This design problem is one of mixed chemistry. The target, a DUF3757 domain-containing protein from Xanthomonas, offers a surface where strands expose greasy and aromatic side chains, while acidic residues crowd around them and a few basic ones sit among the neighboring loops. A binder has to cover the nonpolar part without leaving charges unmatched. The structures here, and every gain, loss or tie described, are computer predictions; nothing has been measured.

Target sequence: MIRPLTPLILAGMLLPPAAASASGKQPAQDLARCPAPETVHYQAGRYRAPVRLNVGSGNGVWASTLKPNAGSPRHLSSALYYGTLAAAAPSTGVLVNCSYTLRAGTQVDLAYFDRLTPQTQRNLIVTLQDPSRWQLDEETPAPGREQFYACPRGGEIRSAVDCAFEPLRLE

Starting binder sequence: QNIFEKFFEKLEELVEEIEDEDGPENKRAVRFLAILIHQFKKKLKRNKKDGNGPVFDFDFEEDLDFYYRQFRLFRRRYRRRRRR

The predicted pose of the binder on its target:
């Protein structure tokens, strides 16, 4: 019973056309953007969205605080970031939350938690992929170190990729 | 309203105290508190803007309770760090 694995002929043709990209193994894009509104579901008193995990297998979730059900999200309205915004250097800081407009017209914020049951929130440290998409969220009293920025700049998010980020670590 | 303003004053005083103590762990604490304050203020502002519901309804009170719990956990860890 030794025959089955001698079809070595086209082993070369079964090779993937790979080699071009080094980031194909686990693209940061699964935790690299706010969850699409259609993946956000109301469960057990909270809005939740799964994370296709990249920082740890299945450890995280986007979740709101306890909320009454006000319908499913219609669209992603903004992403909030606290950190530095730089043109020639990496813009690194905290991805604070993703905000959605619900069918009832109210808003809900989902934050990333490193456990499936959100008990404590740790800061998700990110680098912004396109800092030009972010603008000062409001004039904060903060002295000019780290500031709050929102994406999109001057409009509504049309796609979560417009406000993409690269996750670095949890603090 | 007035209660929330006193709460924000206490949080901002704590941030100033921590900033004066410079250190890498203080930077993380300042970040945490800055975000907490900002989120609290945003929730309060949204609650007023949604004005067709009661100002102190159940979901707003749950948000406050969540943020209070996060703040209490932070204070316990920060006090242990300082060690006096």
């Amino acid at each position: 019973m030794i025959r089955p694995l001698t079809p070595l002929i086209l082993a070369g043709m079964l090779l993937p056309p790979a080699a071009a990209s080094a980031s194909g193994k686990q693209p940061a894009q699964d935790l690299a953007r706010c969850p699409a509104p259609e993946t956000v579901h109301y469960q057990a008193g909270r809005y939740r969205a799964p994370v296709r995990l990249n920082v740890g297998s299945g450890n995280g979730v986007w979740a709101s605080t306890l909320k009454p059900n006000a319908g499913s999200p219609r669209h992603l309205s903004s992403a909030l970031y606290y950190g530095t915004l730089a043109a020639a250097a990496p813009s690194t800081g905290v991805l604070v939350n993703c905000s959605y407009t619900l069918r009832a017209g109210t808003q809900v914020d989902l934050a990333y938690f490193d456990r499936l049951t959100p008990q404590t929130q740790r800061n998700l440290i990110v680098t912004l992929q396109d800092p030009s998409r972010w603008q000062l969220d409001e004039e904060t009293p903060a002295p000019g170190r780290e500031q709050f920025y929102a994406c999109p700049r001057g409009g509504e998010i049309r796609s979560a990729v417009d406000c993409a980020f690269e996750p670095l670590r949890l603090e | 309203q007035n209660i929330f303003e006193k709460f924000f004053e206490k949080l901002e005083e704590l941030v100033e105290e921590i900033e004066d103590e410079d250190g890498p762990e203080n930077k993380r604490a300042v970040r945490f508190l800055a975000i907490l304050i900002h989120q609290f203020k945003k929730k309060l502002k949204r609650n007023k803007k949604d004005g067709n519901g009661p100002v102190f309804d159940f979901d707003f009170e749950e948000d406050l309770d969540f943020y209070y719990r996060q703040f209490r956990l932070f204070r316990r860890r920060y006090r242990r760090r300082r060690r006096r």

The starting binder is an 84-residue helical miniprotein. In its modelled complex, helix 2 lays Ile35 against the target's Tyr82, Val94, Val96 and Phe148. Around it, Arg31 pairs with the target's Glu146 and Glu171, Lys42 with Asp137, and Lys43 and Arg46 with Asp109. Helix 3 covers the loops near the target's Thr65, Lys67 and Gln119.

## Trial 1: p.Arg46Leu and p.Phe66Tyr

Two binder positions change together. Arg46, on helix 2, forms a salt bridge with the target's Asp109. Phe66, on helix 3, rests against the target's Thr65 and Phe113.

The pair is predicted to be neutral, and the starting design remains the best design so far. Leu46 has no lasting contact with the target, while Tyr66 keeps both of Phe66's neighbors and adds a hydrogen bond to the target's Gln121. That new bond may offset the lost salt bridge, but the two effects cannot be separated here.

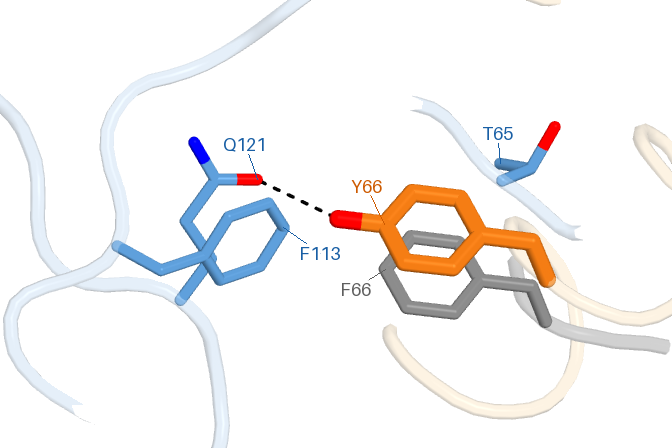
p.Phe66Tyr beside the target's Thr65, Phe113 and Gln121, with the old side chain in gray, the new one in orange and the target in blue. These views use one predicted model apiece and draw its polar contacts as dashes; only those that persist from model to model count as bonds in the text.

## Trial 2: p.Ala34Lys

Ala34 sits on helix 2, where its small side chain touches the target's Tyr82.

This change is predicted to be beneficial, and it is carried forward. Lys34 still packs against Tyr82 and now reaches the target's Phe148 too, although its charge lies close to the target's Arg145. The likely benefit is the longer side chain's added cover over aromatic surface. Elsewhere, the binder's Lys45 gains a salt bridge with the target's Glu138.

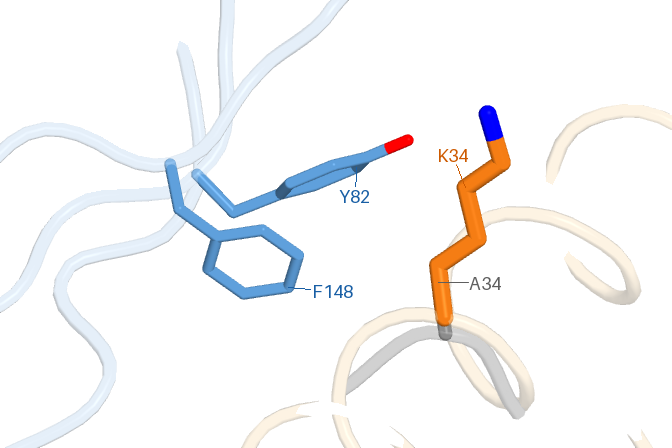
p.Ala34Lys beside the target's Tyr82 and Phe148.

## Trial 3: p.Arg31Tyr and p.Lys42Arg

Both changes are on helix 2. Arg31 lies over the target's Tyr82 and Val94 and forms salt bridges with Glu146 and Glu171. Lys42 forms a salt bridge with the target's Asp137.

The double change is computed to be unfavorable, so the best design so far stands. Tyr31 keeps Tyr82 and makes a hydrogen bond to Glu146, but both salt bridges are gone. Arg42 keeps its pairing with Asp137 and adds contacts with the target's Ser78 and Leu80. The loss of positive charge at position 31 is a reasonable suspect, though this trial alone cannot prove it.

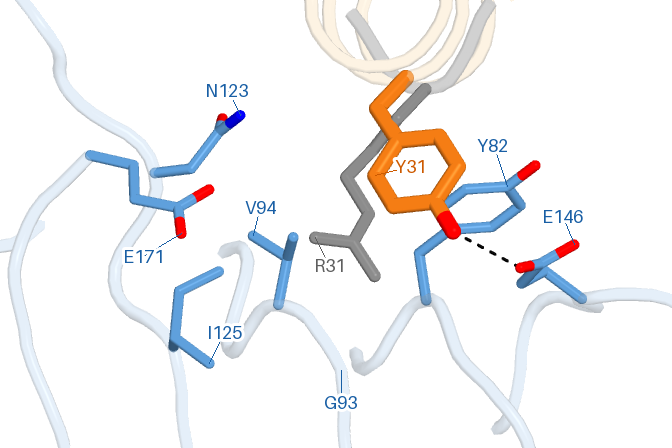
p.Arg31Tyr among the target's Tyr82, Val94, Glu146 and Glu171.

## Trial 4: p.His38Ile

His38, on helix 2, packs against the target's Leu80 and Phe148 and hydrogen-bonds to Asp137.

Here the design is predicted to bind much more weakly, and the change is dropped. Ile38 holds on to Phe148 but loses Leu80 and the hydrogen bond. An aliphatic side chain cannot hydrogen-bond to an acid, which probably accounts for part of the damage. The binder's Arg31 also loses its salt bridge with the target's Glu171.

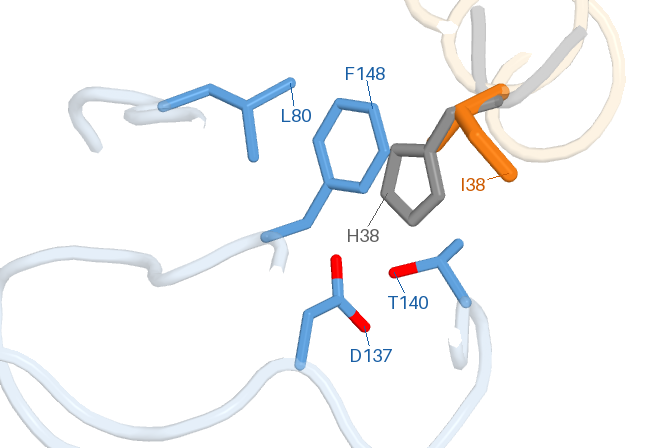
p.His38Ile beside the target's Leu80, Asp137 and Phe148.

## Trial 5: p.Arg46Ala and p.Gln70Asp

Arg46 again starts from its salt bridge with the target's Asp109. Gln70, on helix 3, packs on the target's Gln121 and hydrogen-bonds to that residue's backbone.

Together the changes rank lower in the predictions, and neither is kept. Neither Ala46 nor Asp70 has a steady contact with the target, and the whole binder shifts. The binder's Lys43 also loses its salt bridge with Asp109. Lost polar contacts at both positions may contribute, but the trial does not say which change matters more.

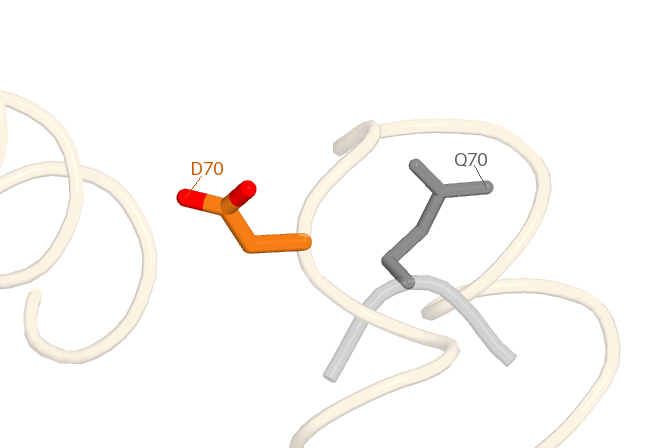
p.Gln70Asp with the old binder laid onto the new pose; no target residue is close enough to be drawn.

## Trial 6: p.Arg31Glu and p.Arg69Met

Arg31 returns with its packing on the target's Tyr82 and Val94 and its salt bridges to Glu146 and Glu171. Arg69, on helix 3, makes only slight contact with the target's Gln119.

This combination is predicted to be deleterious, and the best design so far is unchanged. Glu31 still lies over Tyr82 and Val94 and gains a hydrogen bond to the target's Asn123, while Met69 has no lasting contact. A negative side chain near two target glutamates is the likelier problem, given how little Arg69 was touching.

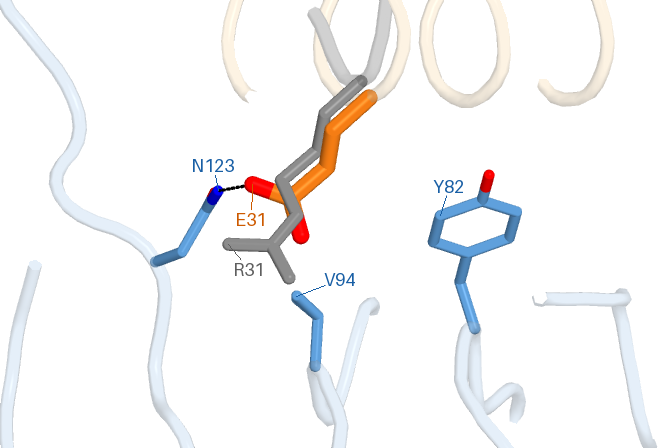
p.Arg31Glu, with the old binder laid onto the new pose, near the target's Tyr82, Val94 and Asn123.

## Trial 7: p.Leu73Gly

Leu73, on helix 3, packs against the target's Thr120.

Removing its side chain makes no real difference in the predictions, and Leu73 stays in the best design so far. Gly73 has only a slight contact with the target's Gln119. Nearby, the binder's Gln70 gains contact with Pro118 and Arg77 hydrogen-bonds to the backbone of Gln119, which may compensate.

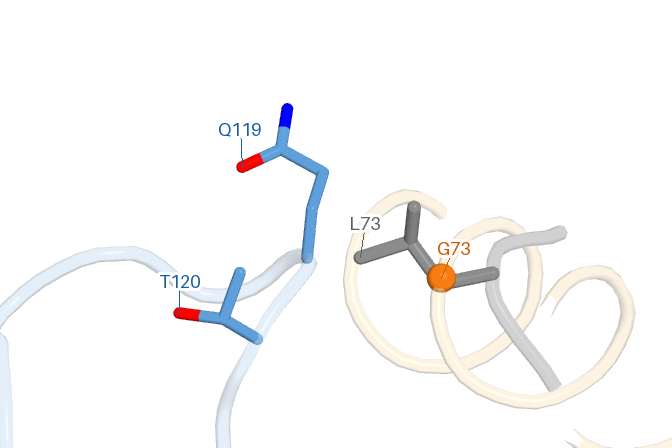
p.Leu73Gly beside the target's Gln119 and Thr120.

## Trial 8: p.Arg46Glu and p.Asp59Asn

Arg46 pairs with the target's Asp109. Asp59, on helix 3, packs on the target's Lys67 and Pro68 and forms a salt bridge with Lys67.

The pair is computed to be unfavorable and is not carried forward. Glu46 has no steady contact, Asn59 keeps only Pro68, and the pose shifts. Asn carries no charge to pair with Lys67, a plausible cost, but the change at position 46 clouds the reading.

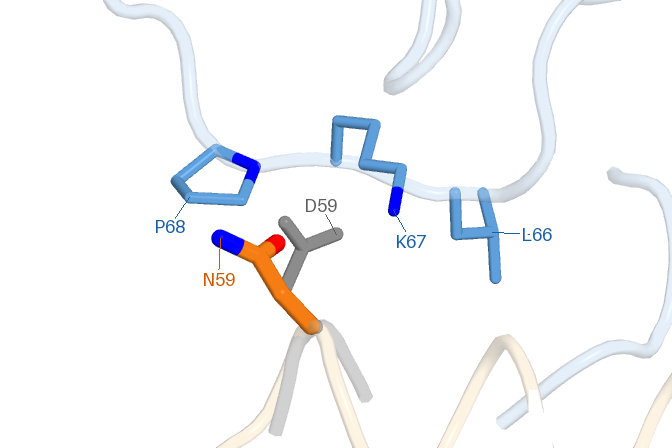
p.Asp59Asn beside the target's Leu66, Lys67 and Pro68.

## Trial 9: p.Lys34Trp

Lys34, the residue adopted in trial 2, packs on the target's Tyr82 and Phe148 with its charge near Arg145.

With Trp in its place, the design is predicted to bind more weakly, so Lys34 stays. Trp34 actually touches more of the target, adding Ala142 and Pro143 to Tyr82 and Phe148. The contacts therefore do not explain the result; a bulky, rigid side chain may simply fit less comfortably.

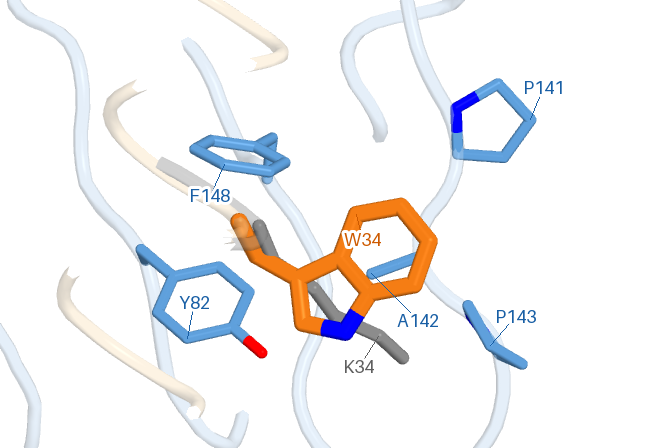
p.Lys34Trp among the target's Tyr82, Ala142, Pro143 and Phe148.

## Trial 10: p.Lys42Arg

This change accompanied p.Arg31Tyr in trial 3 and now stands alone. Lys42 forms a salt bridge with the target's Asp137.

It is predicted to be neutral, and Lys42 remains. Arg42 keeps the salt bridge, packs on the target's Leu80 and hydrogen-bonds to Ser78. Both side chains carry a positive charge, which probably explains why they are interchangeable here. The added contacts bring no predicted gain.

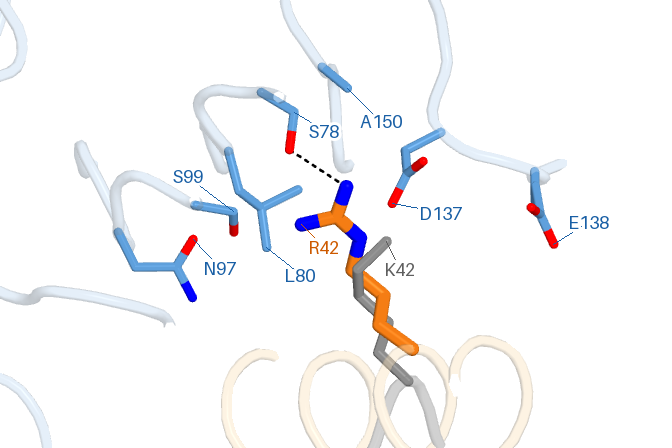
p.Lys42Arg beside the target's Ser78, Leu80 and Asp137.

## Trial 11: p.Arg31Tyr

The other half of trial 3 is tested alone. Arg31 still spans the target's Tyr82 and Val94 and pairs with Glu146 and Glu171.

The design ranks lower by prediction, and Arg31 is kept. As before, Tyr31 packs on Tyr82 and hydrogen-bonds to Glu146 without forming a salt bridge. With p.Lys42Arg neutral by itself, the loss in trial 3 now traces most simply to position 31, where a positive charge seems to suit the target's two glutamates.

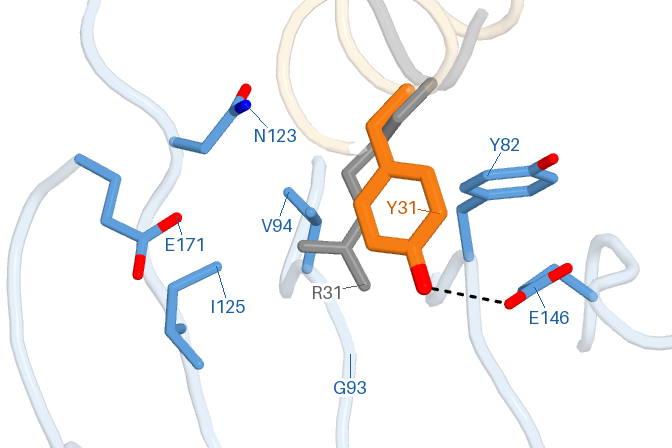
p.Arg31Tyr, alone, among the target's Tyr82, Val94, Glu146 and Glu171.

## Trial 12: p.Asp20Lys and p.Gln39Leu

Asp20 lies in a loop with no steady contact with the target. Gln39, on helix 2, packs on the target's Val96 and hydrogen-bonds to Asn97.

The two changes together are computed to be neutral, and the best design so far stays as it is. Lys20 is still free of the target; Leu39 keeps Val96 but gives up the hydrogen bond. Continued nonpolar contact may make up for that loss, though the pairing with p.Asp20Lys leaves this open.

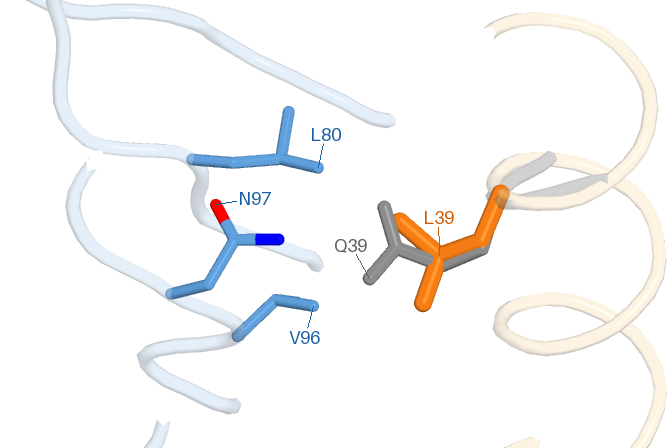
p.Gln39Leu beside the target's Leu80, Val96 and Asn97.

## Trial 13: p.Ile35Gln

Ile35, on helix 2, packs against the target's Tyr82, Val94, Val96 and Phe148.

This change is predicted to be strongly deleterious, and Ile35 remains. The binder adopts a different pose, in which Gln35 packs on the target's Thr140 and Phe148 and hydrogen-bonds to the backbone of Ala142 and Phe148. A long polar side chain is probably a poor match for the mostly nonpolar patch that Ile35 covered.

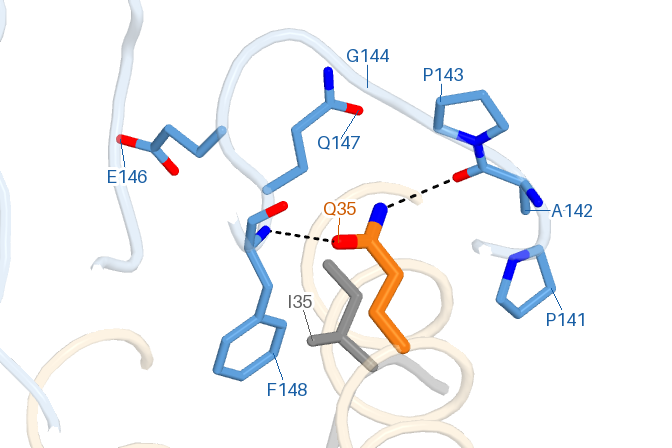
p.Ile35Gln, with the old binder laid onto the new pose, near the target's Ala142 and Phe148.

## Trial 14: p.Arg46Glu

Now the position 46 change from trial 8 is tried without p.Asp59Asn. Arg46 pairs with the target's Asp109.

By itself it is predicted to make little difference, and Arg46 is retained. Glu46 has no steady contact, and the binder's Glu19 loses its salt bridge with the target's Arg145. Why reversing the charge costs so little is not clear from the contacts. The result does shift suspicion for trial 8 toward p.Asp59Asn, or toward the two changes combined.

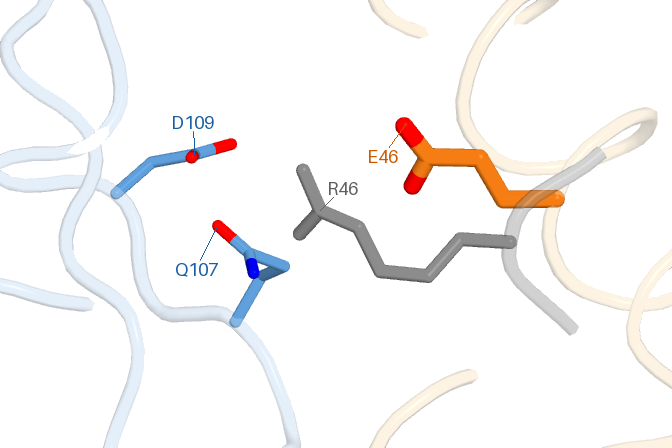
p.Arg46Glu beside the target's Gln107 and Asp109.

## Trial 15: p.Arg46Ile

The same salt bridge between Arg46 and the target's Asp109 is at stake.

This time the design is predicted to bind more weakly, and Arg46 stays. Ile46 touches nothing steadily, just like Glu46 in trial 14. Losing the salt bridge cannot by itself explain why one ranks lower and the other does not, and the remaining contacts do not settle it.

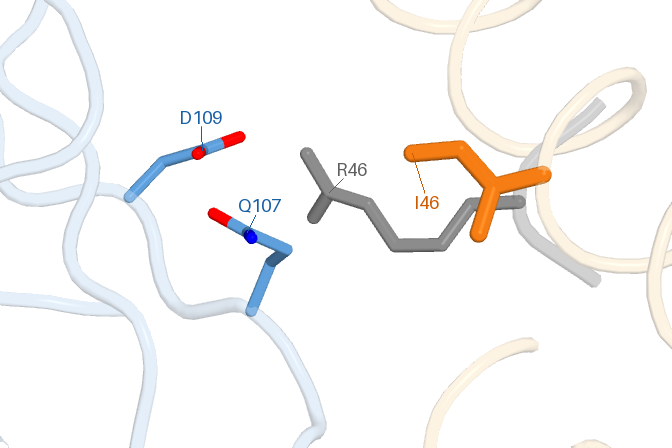
p.Arg46Ile beside the target's Gln107 and Asp109.

## Trial 16: p.His38Gln

His38 packs on the target's Leu80 and Phe148 and hydrogen-bonds to Asp137.

Gln is predicted to be deleterious here, though less severely than Ile was, and His38 is kept. Gln38 retains Phe148 and makes a hydrogen bond, but to the target's Glu138 instead of Asp137, and contact with Leu80 disappears. Polarity alone seems insufficient; the aromatic ring of His probably helps too.

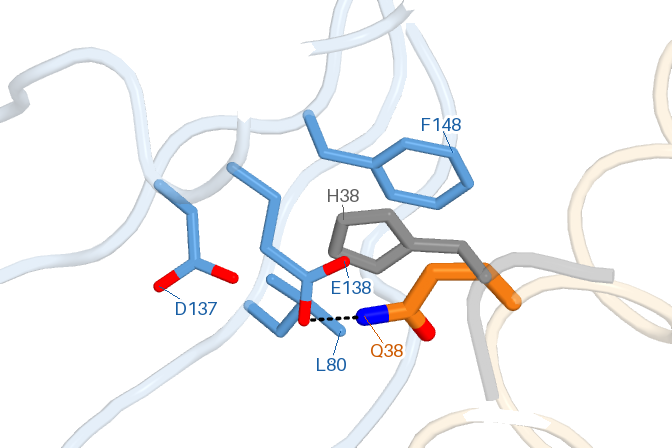
p.His38Gln beside the target's Leu80, Asp137, Glu138 and Phe148.

## Trial 17: p.Ile35Ser and p.Phe66Glu

Ile35 covers the target's Tyr82, Val94, Val96 and Phe148. Phe66, on helix 3, packs on the target's Thr65 and Phe113.

The double change is computed to be favorable, and both substitutions are carried forward. Ser35 keeps only Val96 and Glu66 only Thr65, so direct contact shrinks at both positions. Elsewhere, the binder's Arg28 gains a backbone hydrogen bond to the target's Asn123 and packs on Glu171. Those gains may help, but the contacts do not fully explain the improvement, nor show which change drives it.

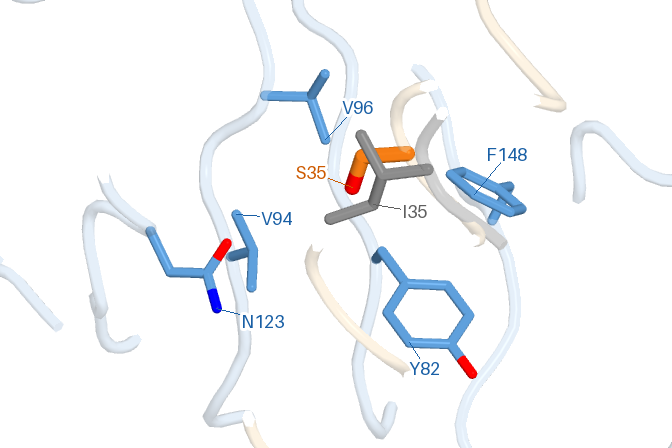
p.Ile35Ser among the target's Tyr82, Val94, Val96 and Phe148.

## Trial 18: p.Arg31Phe and p.Asp59Glu

Arg31 packs on the target's Tyr82 and Val94, pairs with Glu146 and Glu171, and lies near the like-charged Arg169. Asp59 packs on and pairs with the target's Lys67.

Together these changes are predicted to weaken binding greatly, and neither is kept. Phe31 spreads over Tyr82, Val94, Val96 and Asn123 but cannot form a salt bridge. Glu59 hydrogen-bonds to the target's Thr106 and loses Lys67, and the pose shifts. The missing charge pairs are a likely cause, with the two positions' shares unresolved.

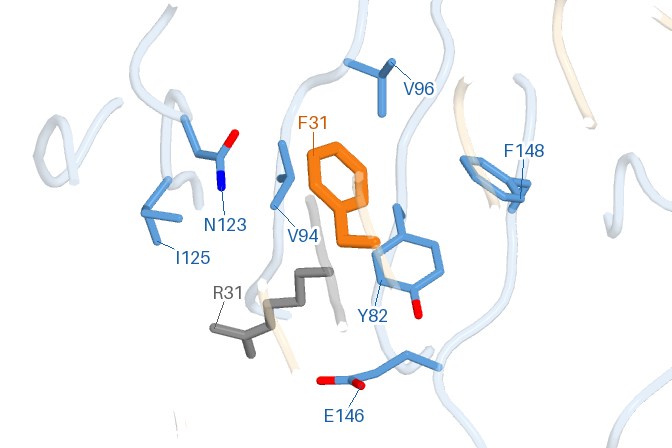
p.Arg31Phe among the target's Tyr82, Val94, Val96, Asn123 and Glu146.

## The resulting design

The overall best design is the one from trial 17. It combines p.Ala34Lys, p.Ile35Ser and p.Phe66Glu, and is predicted to rank far better than the starting binder.

Final binder sequence: QNIFEKFFEKLEELVEEIEDEDGPENKRAVRFLKSLIHQFKKKLKRNKKDGNGPVFDFDFEEDLDEYYRQFRLFRRRYRRRRRR

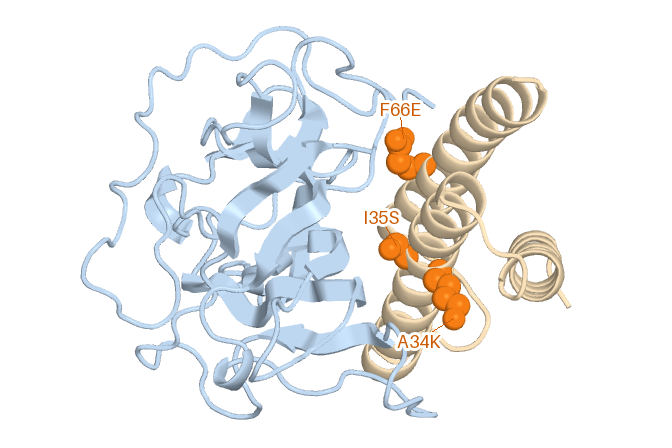
The whole final complex, with the target in pale blue, the binder in pale orange and the side chains that differ from the start shown as orange spheres.

## What this target wants from a binder

The predictions favor a helix 2 that mixes nonpolar contact with well-placed charge. Position 31 gives the clearest lesson: Arg lies over the target's Tyr82 and Val94 while pairing with Glu146 and Glu171, and Tyr, Glu and Phe all rank lower, although the last two were tried only alongside other changes. Position 38 favors His, which combines packing on Leu80 and Phe148 with a hydrogen bond to Asp137; neither Ile nor Gln replaces it. Position 42 wants a positive charge facing Asp137, and Lys and Arg serve equally well.

At position 34, Lys outranks both Ala and Trp, so reach over Tyr82 and Phe148 seems useful while more contact is not automatically better. Position 35 should avoid Gln. Ser belongs to the best design, but it arrived with Glu66, so neither deserves sole credit.

On helix 3, keeping Asp59 opposite the target's Lys67 looks prudent, since both replacements appeared in lower-ranking pairs, though neither was tested alone. Keeping Gln70 near Gln121 is a similar, weaker suggestion. Position 46 resists a simple rule: Arg pairs with Asp109, Glu is neutral alone, and Ile ranks lower. Leu73 appears dispensable.

The main thing to avoid is trading a matched charge for extra greasy surface, especially beside Glu146 and Glu171.